# Nanobody variants against a Pseudonocardiaceae DUF222 protein

The target is a DUF222 domain-containing protein from Pseudonocardiaceae, possibly just one domain of it: MRTAHGPYAEWVSWLDAFARGEDLPSRHLTVVDEQLGPHMVGRLLDRLAAAFRARADRWTDTLRRHLDVGPLGTPTELAAILVAARGRLRPLTALAADPRLPEEVRTALSTALRDLTGQAQDSLEQAVRRRPGADRLIATVRENRLTAVPPPAPPMASPGAPPPPVGRRVIL

The starting binder is a nanobody, numbered sequentially along its chain: QVQLQESGGGLVQPGGSLRLSCAASGSISSIVIMGWYRQPPGKQREWVATIYASGRIHYADSVKGRFAISRDNAKNTVYLQMNDLKPEDTAVYYCNARQLYSQSWGQGTQVTVSS

Computed backbone of the complex, before any changes:
């Protein structure tokens, strides 16, 4: 029986999940280098570009939905939406900086990410200018720029951190 | 958004040499890979050689030791030096450039190896 495992297949499987919005572990993925051969690297680049675009489209759609739910009534509510949106960039940022990818690929992904967030920032500033209280909303948007570095991920249970309360987590 | 122009093809005797050129223009700073492909008469296009922006180079087994790919960054040009040419090297040779989101092809240049 022939097994279809290999560095290319592992990357493609991970990229398919990434494109769907899943955040699977990636530590098993290999460095993209001459072991894949130039033909397979080219095919992997096609899959990578498609997956990155699909994930970026999901980010944009999620942001749009959050901004469309009724009025952006207060600067505090808008700020929370923008902070969450920046946090949802972490998977895209991580892939764009992944040292397993060729430098030219990382540069191209970083440029695409900058274009994505820049276009989103510009569209958002334009949209809030049409609203009552625009000055405060614009100030909020500029204080929480989508183009800024995403906030750190929340800590998970780690050495030195207090464990979550076990009995309380099970109460209902 | 990248334009490629090949040159240097022609008719050559077996054992002869040719040097192909591929001049790139447009959005060239984002190119990840450049390379050469060939399409023999009646066959599918096949990969020949690749050069990464980093300078890393790869060859198809059928041309290793006979062909050499190189790049002149000042001219934004990639070359394919073809030595010890054989009748089976007869093909239209295409230059290709890959950016992350797109790729570009040249128009092709004919190489004919014939007595």
């Amino acid at each position: 029986m022939r097994t279809a495992h290999g560095p290319y297949a592992e990357w493609v499987s991970w990229l398919d999940a990434f494109a769907r919005g899943e955040d699977l572990p990636s530590r098993h993925l290999t460095v993209v280098d001459e072991q894949l051969g130039p033909h397979m690297v080219g095919r992997l680049l096609d899959r990578l570009a498609a997956a990155f675009r699909a994930r970026a489209d999901r980010w944009t759609d999620t942001l749009r939905r959050h901004l469309d739910v009724g009025p952006l009534g207060t600067p505090t509510e808008l700020a929370a939406i923008l902070v969450a949106a920046r946090g949802r960039l972490r998977p895209l940022t991580a892939l764009a900086a992944d040292p397993r990818l060729p430098e030219e690929v990382r540069t191209a992904l970083s440029t695409a990410l900058r274009d994505l967030t820049g276009q989103a920032q510009d569209s958002l500033e334009q949209a809030v200018r049409r609203r009552p209280g625009a000055d405060r909303l614009i100030a909020t948007v500029r204080e929480n720029r989508l183009t800024a570095v995403p906030p750190p991920a929340p800590p998970m249970a780690s050495p030195g951190a207090p464990p979550p309360p076990v009995g309380r987590r099970v109460i209902l | 958004q990248v334009q490629l122009q090949e040159s240097g093809g022609g008719l050559v005797q077996p054992g002869g040499s040719l040097r192909l050129s591929c001049a790139a223009s447009g959005s060239i700073s984002s190119i990840v890979i450049m390379g050469w492909y060939r399409q023999p008469p009646g066959k599918q296009r096949e990969w020949v050689a690749t050069i990464y922006a980093s300078g890393r180079i790869h060859y198809a087994d059928s041309v290793k030791g006979r062909f050499a790919i190189s790049r002149d960054n000042a001219k934004n040009t990639v070359y394919l030096q073809m030595n010890d040419l054989k009748p089976e090297d007869t093909a239209v040779y295409y230059c290709n450039a890959r950016q992350l989101y797109s790729q570009s092809w040249g128009q092709g240049t004919q190489v004919t190896v014939s007595s």

All structures and effects on binding described here are computed predictions, not measurements.

## The CDR2 and CDR3 loops

What does A53S do in the binder's CDR2, where alanine rests against target E104? Compared with the reference (the best design so far, here the starting one), this replacement is predicted to be tolerated. Serine keeps the contact and adds a hydrogen bond to E104, but the extra bond brings no clear benefit, so alanine stays.

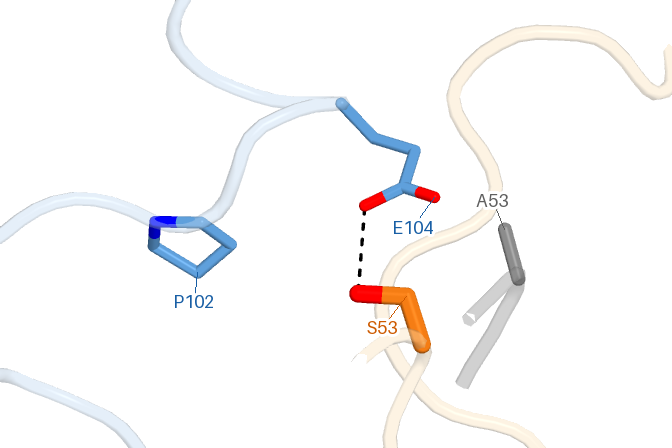
A53S near target P102 and E104, with the old side chain gray, the new one orange and target residues blue. These views use one predicted model apiece and draw its polar contacts as dashes; a bond that most other predictions lack is treated as absent in the text.

How does Y101M fare in CDR3, where tyrosine lies against target A49 and A112? The variant is expected to be a weaker binder. Methionine still reaches A49 but loses A112. A flexible chain probably covers this patch of helical surface less well than a flat ring.

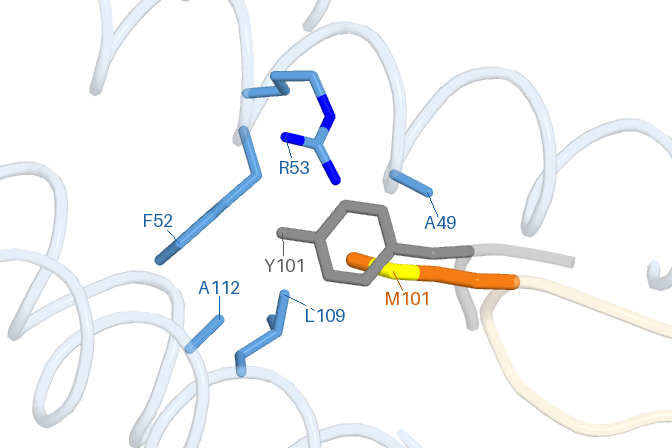
Y101M with target A49, F52, R53, L109 and A112.

What follows from S54D, at a CDR2 serine that forms a backbone hydrogen bond with target E104? It is predicted to diminish binding. That bond disappears, and the aspartate sits close to target D33. Binder R56 gains a salt bridge to D33, but the lost bond and repulsion between like charges likely outweigh it.

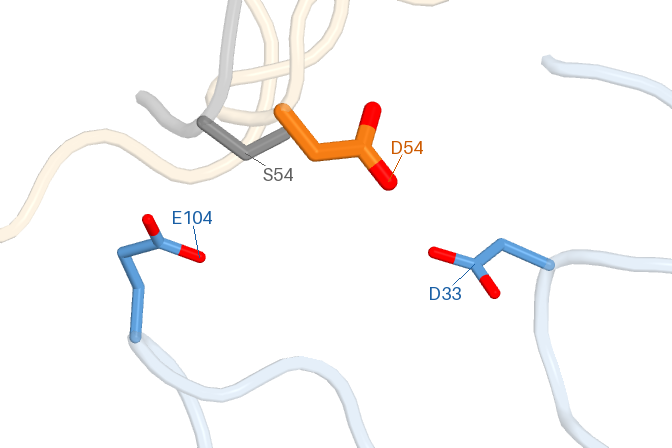
S54D with target D33 and E104.

What about Y101L, putting leucine in place of the ring that touches target A49 and A112? This is predicted to be severely damaging. The binder can no longer be placed reliably, so its new contacts are unknown. Together with methionine, leucine suggests that hydrophobicity alone is insufficient here and that shape matters.

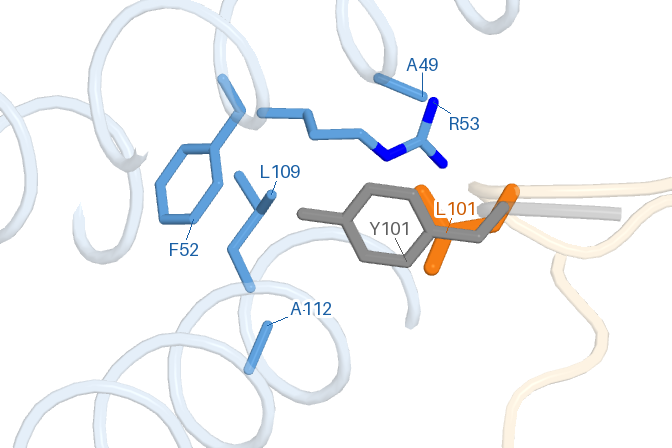
Y101L with target A49, F52, R53, L109 and A112.

What is the effect of R56S, at a CDR2 arginine that only grazes target D33 and E34? It is predicted to be harmless. Serine settles against E34, while contacts elsewhere are traded, including the loss of those from binder V32 and A53 to target E104. The arginine seems to contribute little in this design, and the reference is unchanged.

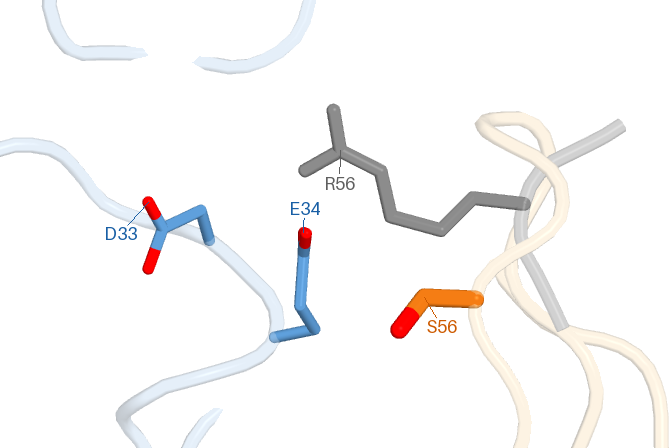
R56S with target D33 and E34.

How does the binder respond to R98Q? This CDR3 arginine lies against target G42, hydrogen-bonds to its backbone and forms a salt bridge with target D46. The variant is predicted to bind worse. Glutamine merely brushes target G42 and L45, presumably because it is too short to keep the hydrogen bond and has no charge to offer D46.

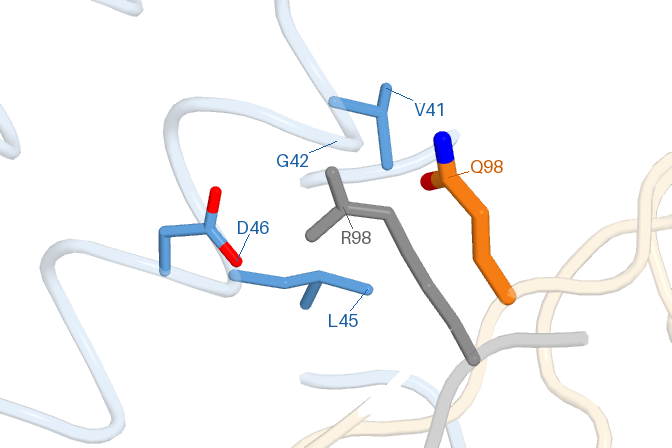
R98Q with target V41, G42, L45 and D46.

And H58E, at a CDR2 histidine touching target E34 and P38? Binding is predicted to stay about the same. Glutamate keeps P38 and gives up E34, while binder R56 gains hydrogen bonds to the backbone of target D33 and L36. These shifts may offset each other, and the replacement is not carried forward.

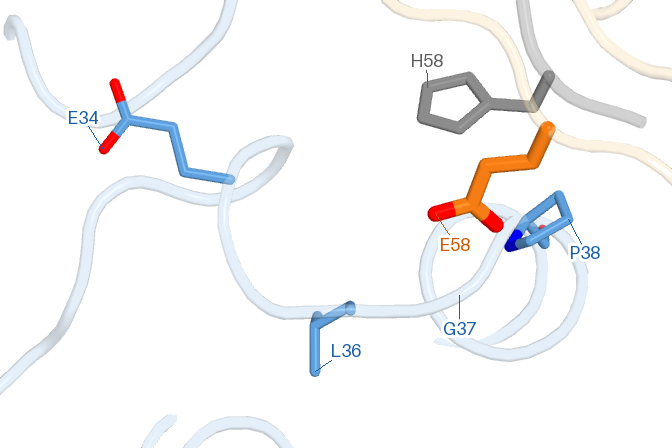
H58E with target E34, L36, G37 and P38.

## CDR3 against the target's helices

What happens with Y101F, which removes the hydroxyl from the tyrosine on target A49 and A112? It is predicted to boost binding, and the variant becomes the reference. Phenylalanine keeps both contacts and adds target R53 and A108, while binder L100 gains target V105. The ring probably provides the broad face that methionine and leucine lack, and may sit more snugly among the alanines without a polar tip.

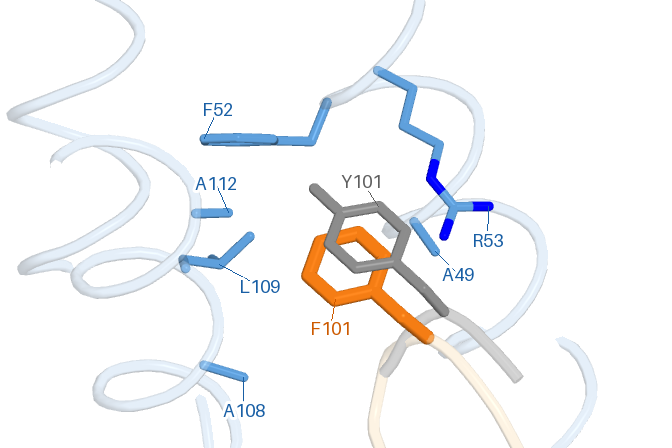
Y101F with target A49, F52, R53, A108, L109 and A112.

How does L100E fare next door, where leucine nestles among target L45, L48, A49, V105, A108 and L109? It is predicted to be very harmful, and no trustworthy arrangement of the complex emerges. All of the leucine's partners are nonpolar, so a carboxylate here would likely have to shed its water with nothing to pair with.

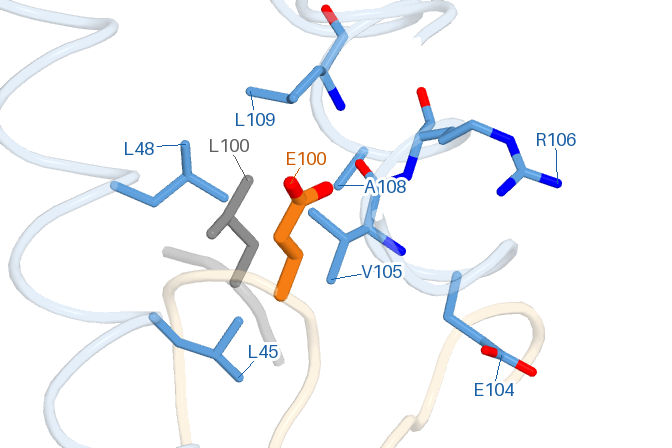
L100E, with the variant laid onto the earlier design's pose, near target L45, L48, E104, V105, R106, A108 and L109.

What does R98M do, now that the arginine lies along target G42 and L45 and still pairs with D46? The variant is expected to be a much weaker binder, and its position on the target is too uncertain to assign contacts. Methionine can mimic arginine's nonpolar stem but not its charged end. Since both uncharged replacements lose ground, the salt bridge probably matters, and glutamine's polarity may soften its loss.

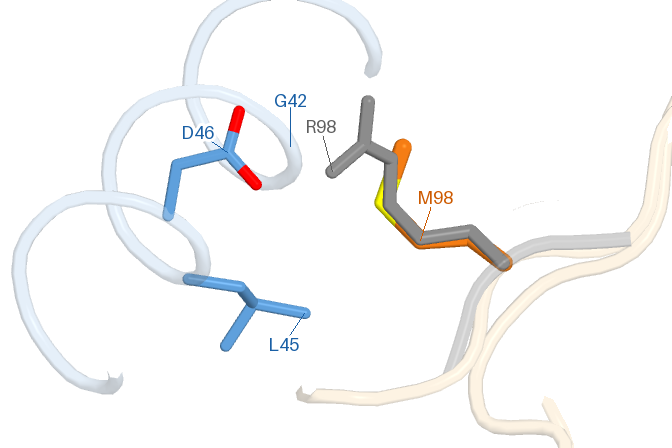
R98M with target G42, L45 and D46.

## The rim and center of the interface

What comes of R56K, given that this arginine now touches target E34 and hydrogen-bonds to the backbone of target D33? The replacement is predicted to be tolerated, leaving the reference as it is. Lysine keeps the E34 contact without the hydrogen bond. As with serine, the position appears undemanding, perhaps because it lies beside an exposed target loop.

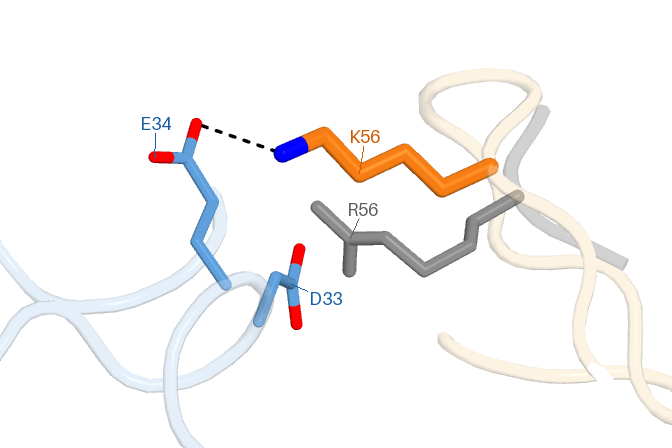
R56K with target D33 and E34.

How does L100F suit the pocket that leucine occupies, lined by target L45, L48, A49, V105, A108 and L109? It is predicted to diminish binding. Phenylalanine touches the very same residues, so the contacts do not explain the result. A larger, stiffer side chain may simply fit less comfortably.

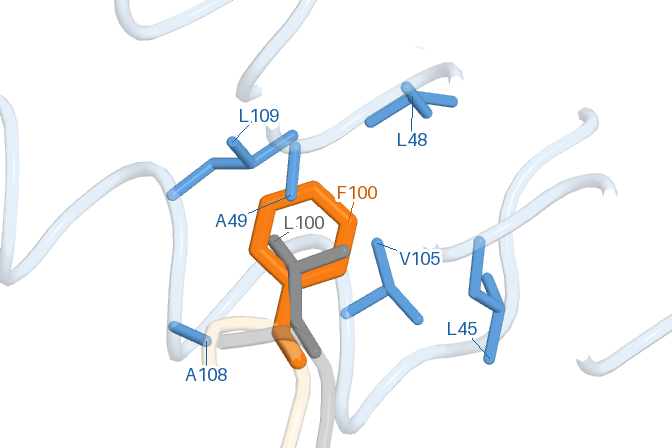
L100F with target L45, L48, A49, V105, A108 and L109.

What about A53I, enlarging the alanine that sits against target E104? This variant is predicted to bind worse. Isoleucine still touches E104, but binder V32 loses target P102 and binder R56 loses its hydrogen bond to target D33. Since serine is accepted here, the bulk of isoleucine may be nudging the loops out of place.

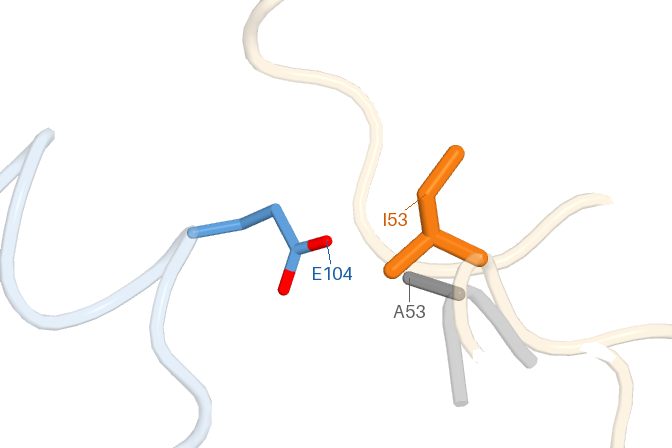
A53I with target E104.

## CDR1 and CDR2 around target P38 and V41

What is the effect of I33L in CDR1, where isoleucine contacts target V41? It is predicted to be harmless, with no gain to carry forward. Leucine makes only glancing contact with V41, which suggests that the isoleucine's hold there is worth little.

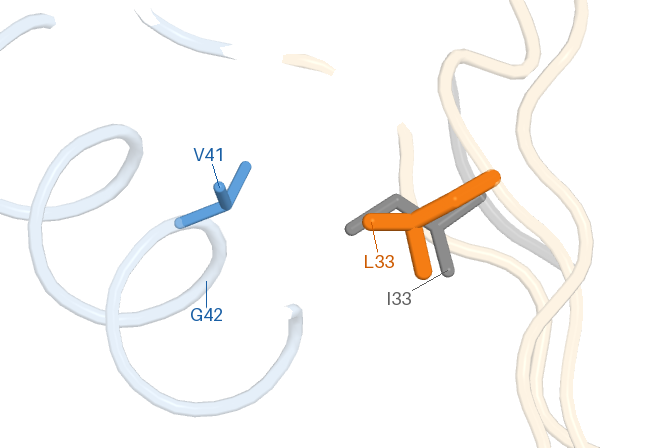
I33L with target V41 and G42.

How does Y52S fare, at a CDR2 tyrosine that leans on target D33 and V41? Predicted binding is essentially unchanged, and tyrosine stays. Serine just skims D33, while binder R56 moves against that residue. The tyrosine apparently earns little in this setting, or the arginine makes up for its absence.

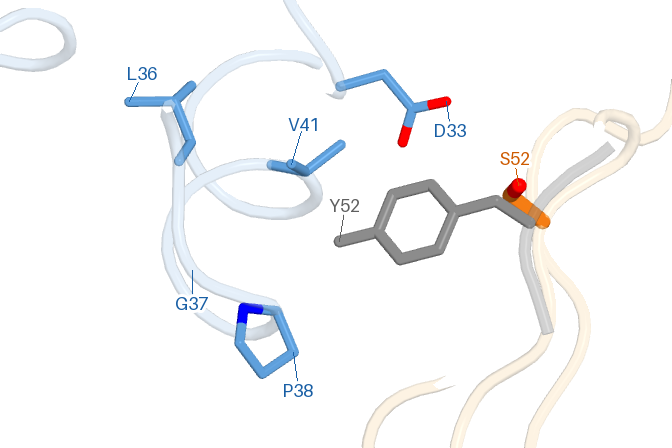
Y52S with target D33, L36, G37, P38 and V41.

What does I33F do, placing a ring where isoleucine meets target V41? It is predicted to be advantageous, and joins Y101F in the reference. Phenylalanine lies against target P38, and binder Y52, S54 and H58 all gain contacts with target E34, the latter two through hydrogen bonds. A few contacts are lost, including binder R98's with target G42. Aromatic rings pair well with proline, which may explain an effect that leucine lacks, though the shift in CDR2 could also contribute.

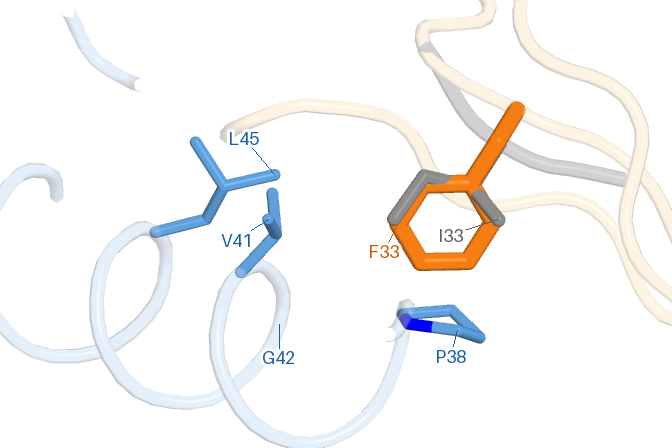
I33F with target P38, V41, G42 and L45.

What follows from Y52F, now that the tyrosine touches target E34 and V41 and hydrogen-bonds to the backbone of target L36? The variant is expected to be a stronger binder and becomes the reference. Phenylalanine contacts target G37, P38, V41 and E104. Binder S54 and H58 lose their bonds to target E34, while binder S30 reaches target A108 and hydrogen-bonds to T111. Freed of its hydroxyl, the ring probably settles into a closer fit than tyrosine achieves, which would also explain why serine could stand in for tyrosine earlier.

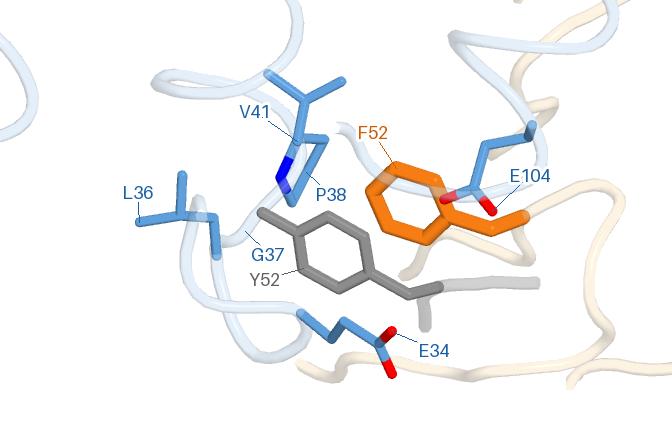
Y52F with target E34, L36, G37, P38, V41 and E104.

And F52L, exchanging the binder's ring on target G37, P38, V41 and E104 for leucine? It is predicted to be damaging. Leucine touches only target D33, and binder S30 loses its hold on target A108 and T111. The smaller side chain seems unable to support the arrangement that phenylalanine allows.

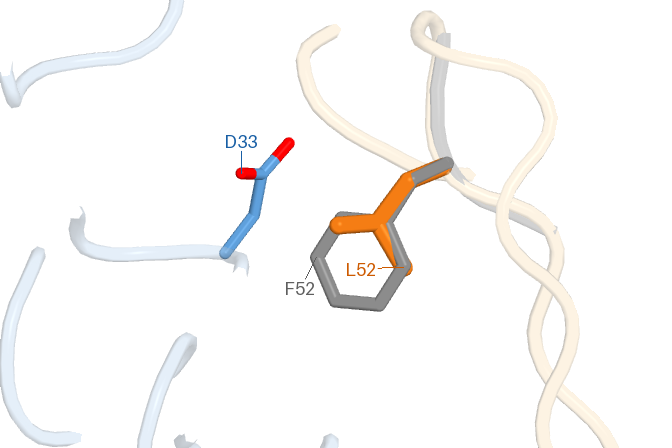
F52L, with the old binder laid onto the new pose, near target D33.

## What the target asks of a binder

The best design overall carries I33F+Y52F+Y101F. It has a confidently modelled interface and is predicted to bind far better than the starting nanobody.

Its sequence is: QVQLQESGGGLVQPGGSLRLSCAASGSISSIVFMGWYRQPPGKQREWVATIFASGRIHYADSVKGRFAISRDNAKNTVYLQMNDLKPEDTAVYYCNARQLFSQSWGQGTQVTVSS

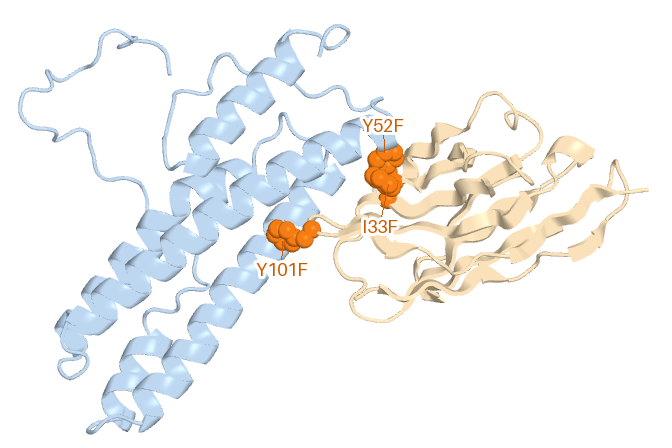
The whole final complex, with the target pale blue, the binder pale orange and the side chains that differ from the start as orange spheres.

The predictions favor a largely nonpolar interface supported by a salt bridge. In the binder's CDR3, they favor arginine at 98 to pair with target D46, leucine at 100 to sit among target L48, A49, A108 and L109, and phenylalanine at 101 to cover target A49, F52, R53 and A112. They also favor phenylalanine at binder positions 33 and 52, both against target P38 and V41. At 52 and 101, the plain ring is preferred to tyrosine.

Around these, the models favor a small residue at binder position 53, and serine over aspartate at 54, where it hydrogen-bonds to target E104. Binder positions 56 and 58 accept the replacements tried, although those tests precede the changes at 33 and 52, and R56 forms a salt bridge with target E104 in the final design.

The predictions argue against removing the binder's charge at 98, putting an acid at 54 or 100, adding bulk at 53 or 100, and using leucine at 52 or an aliphatic side chain at 101.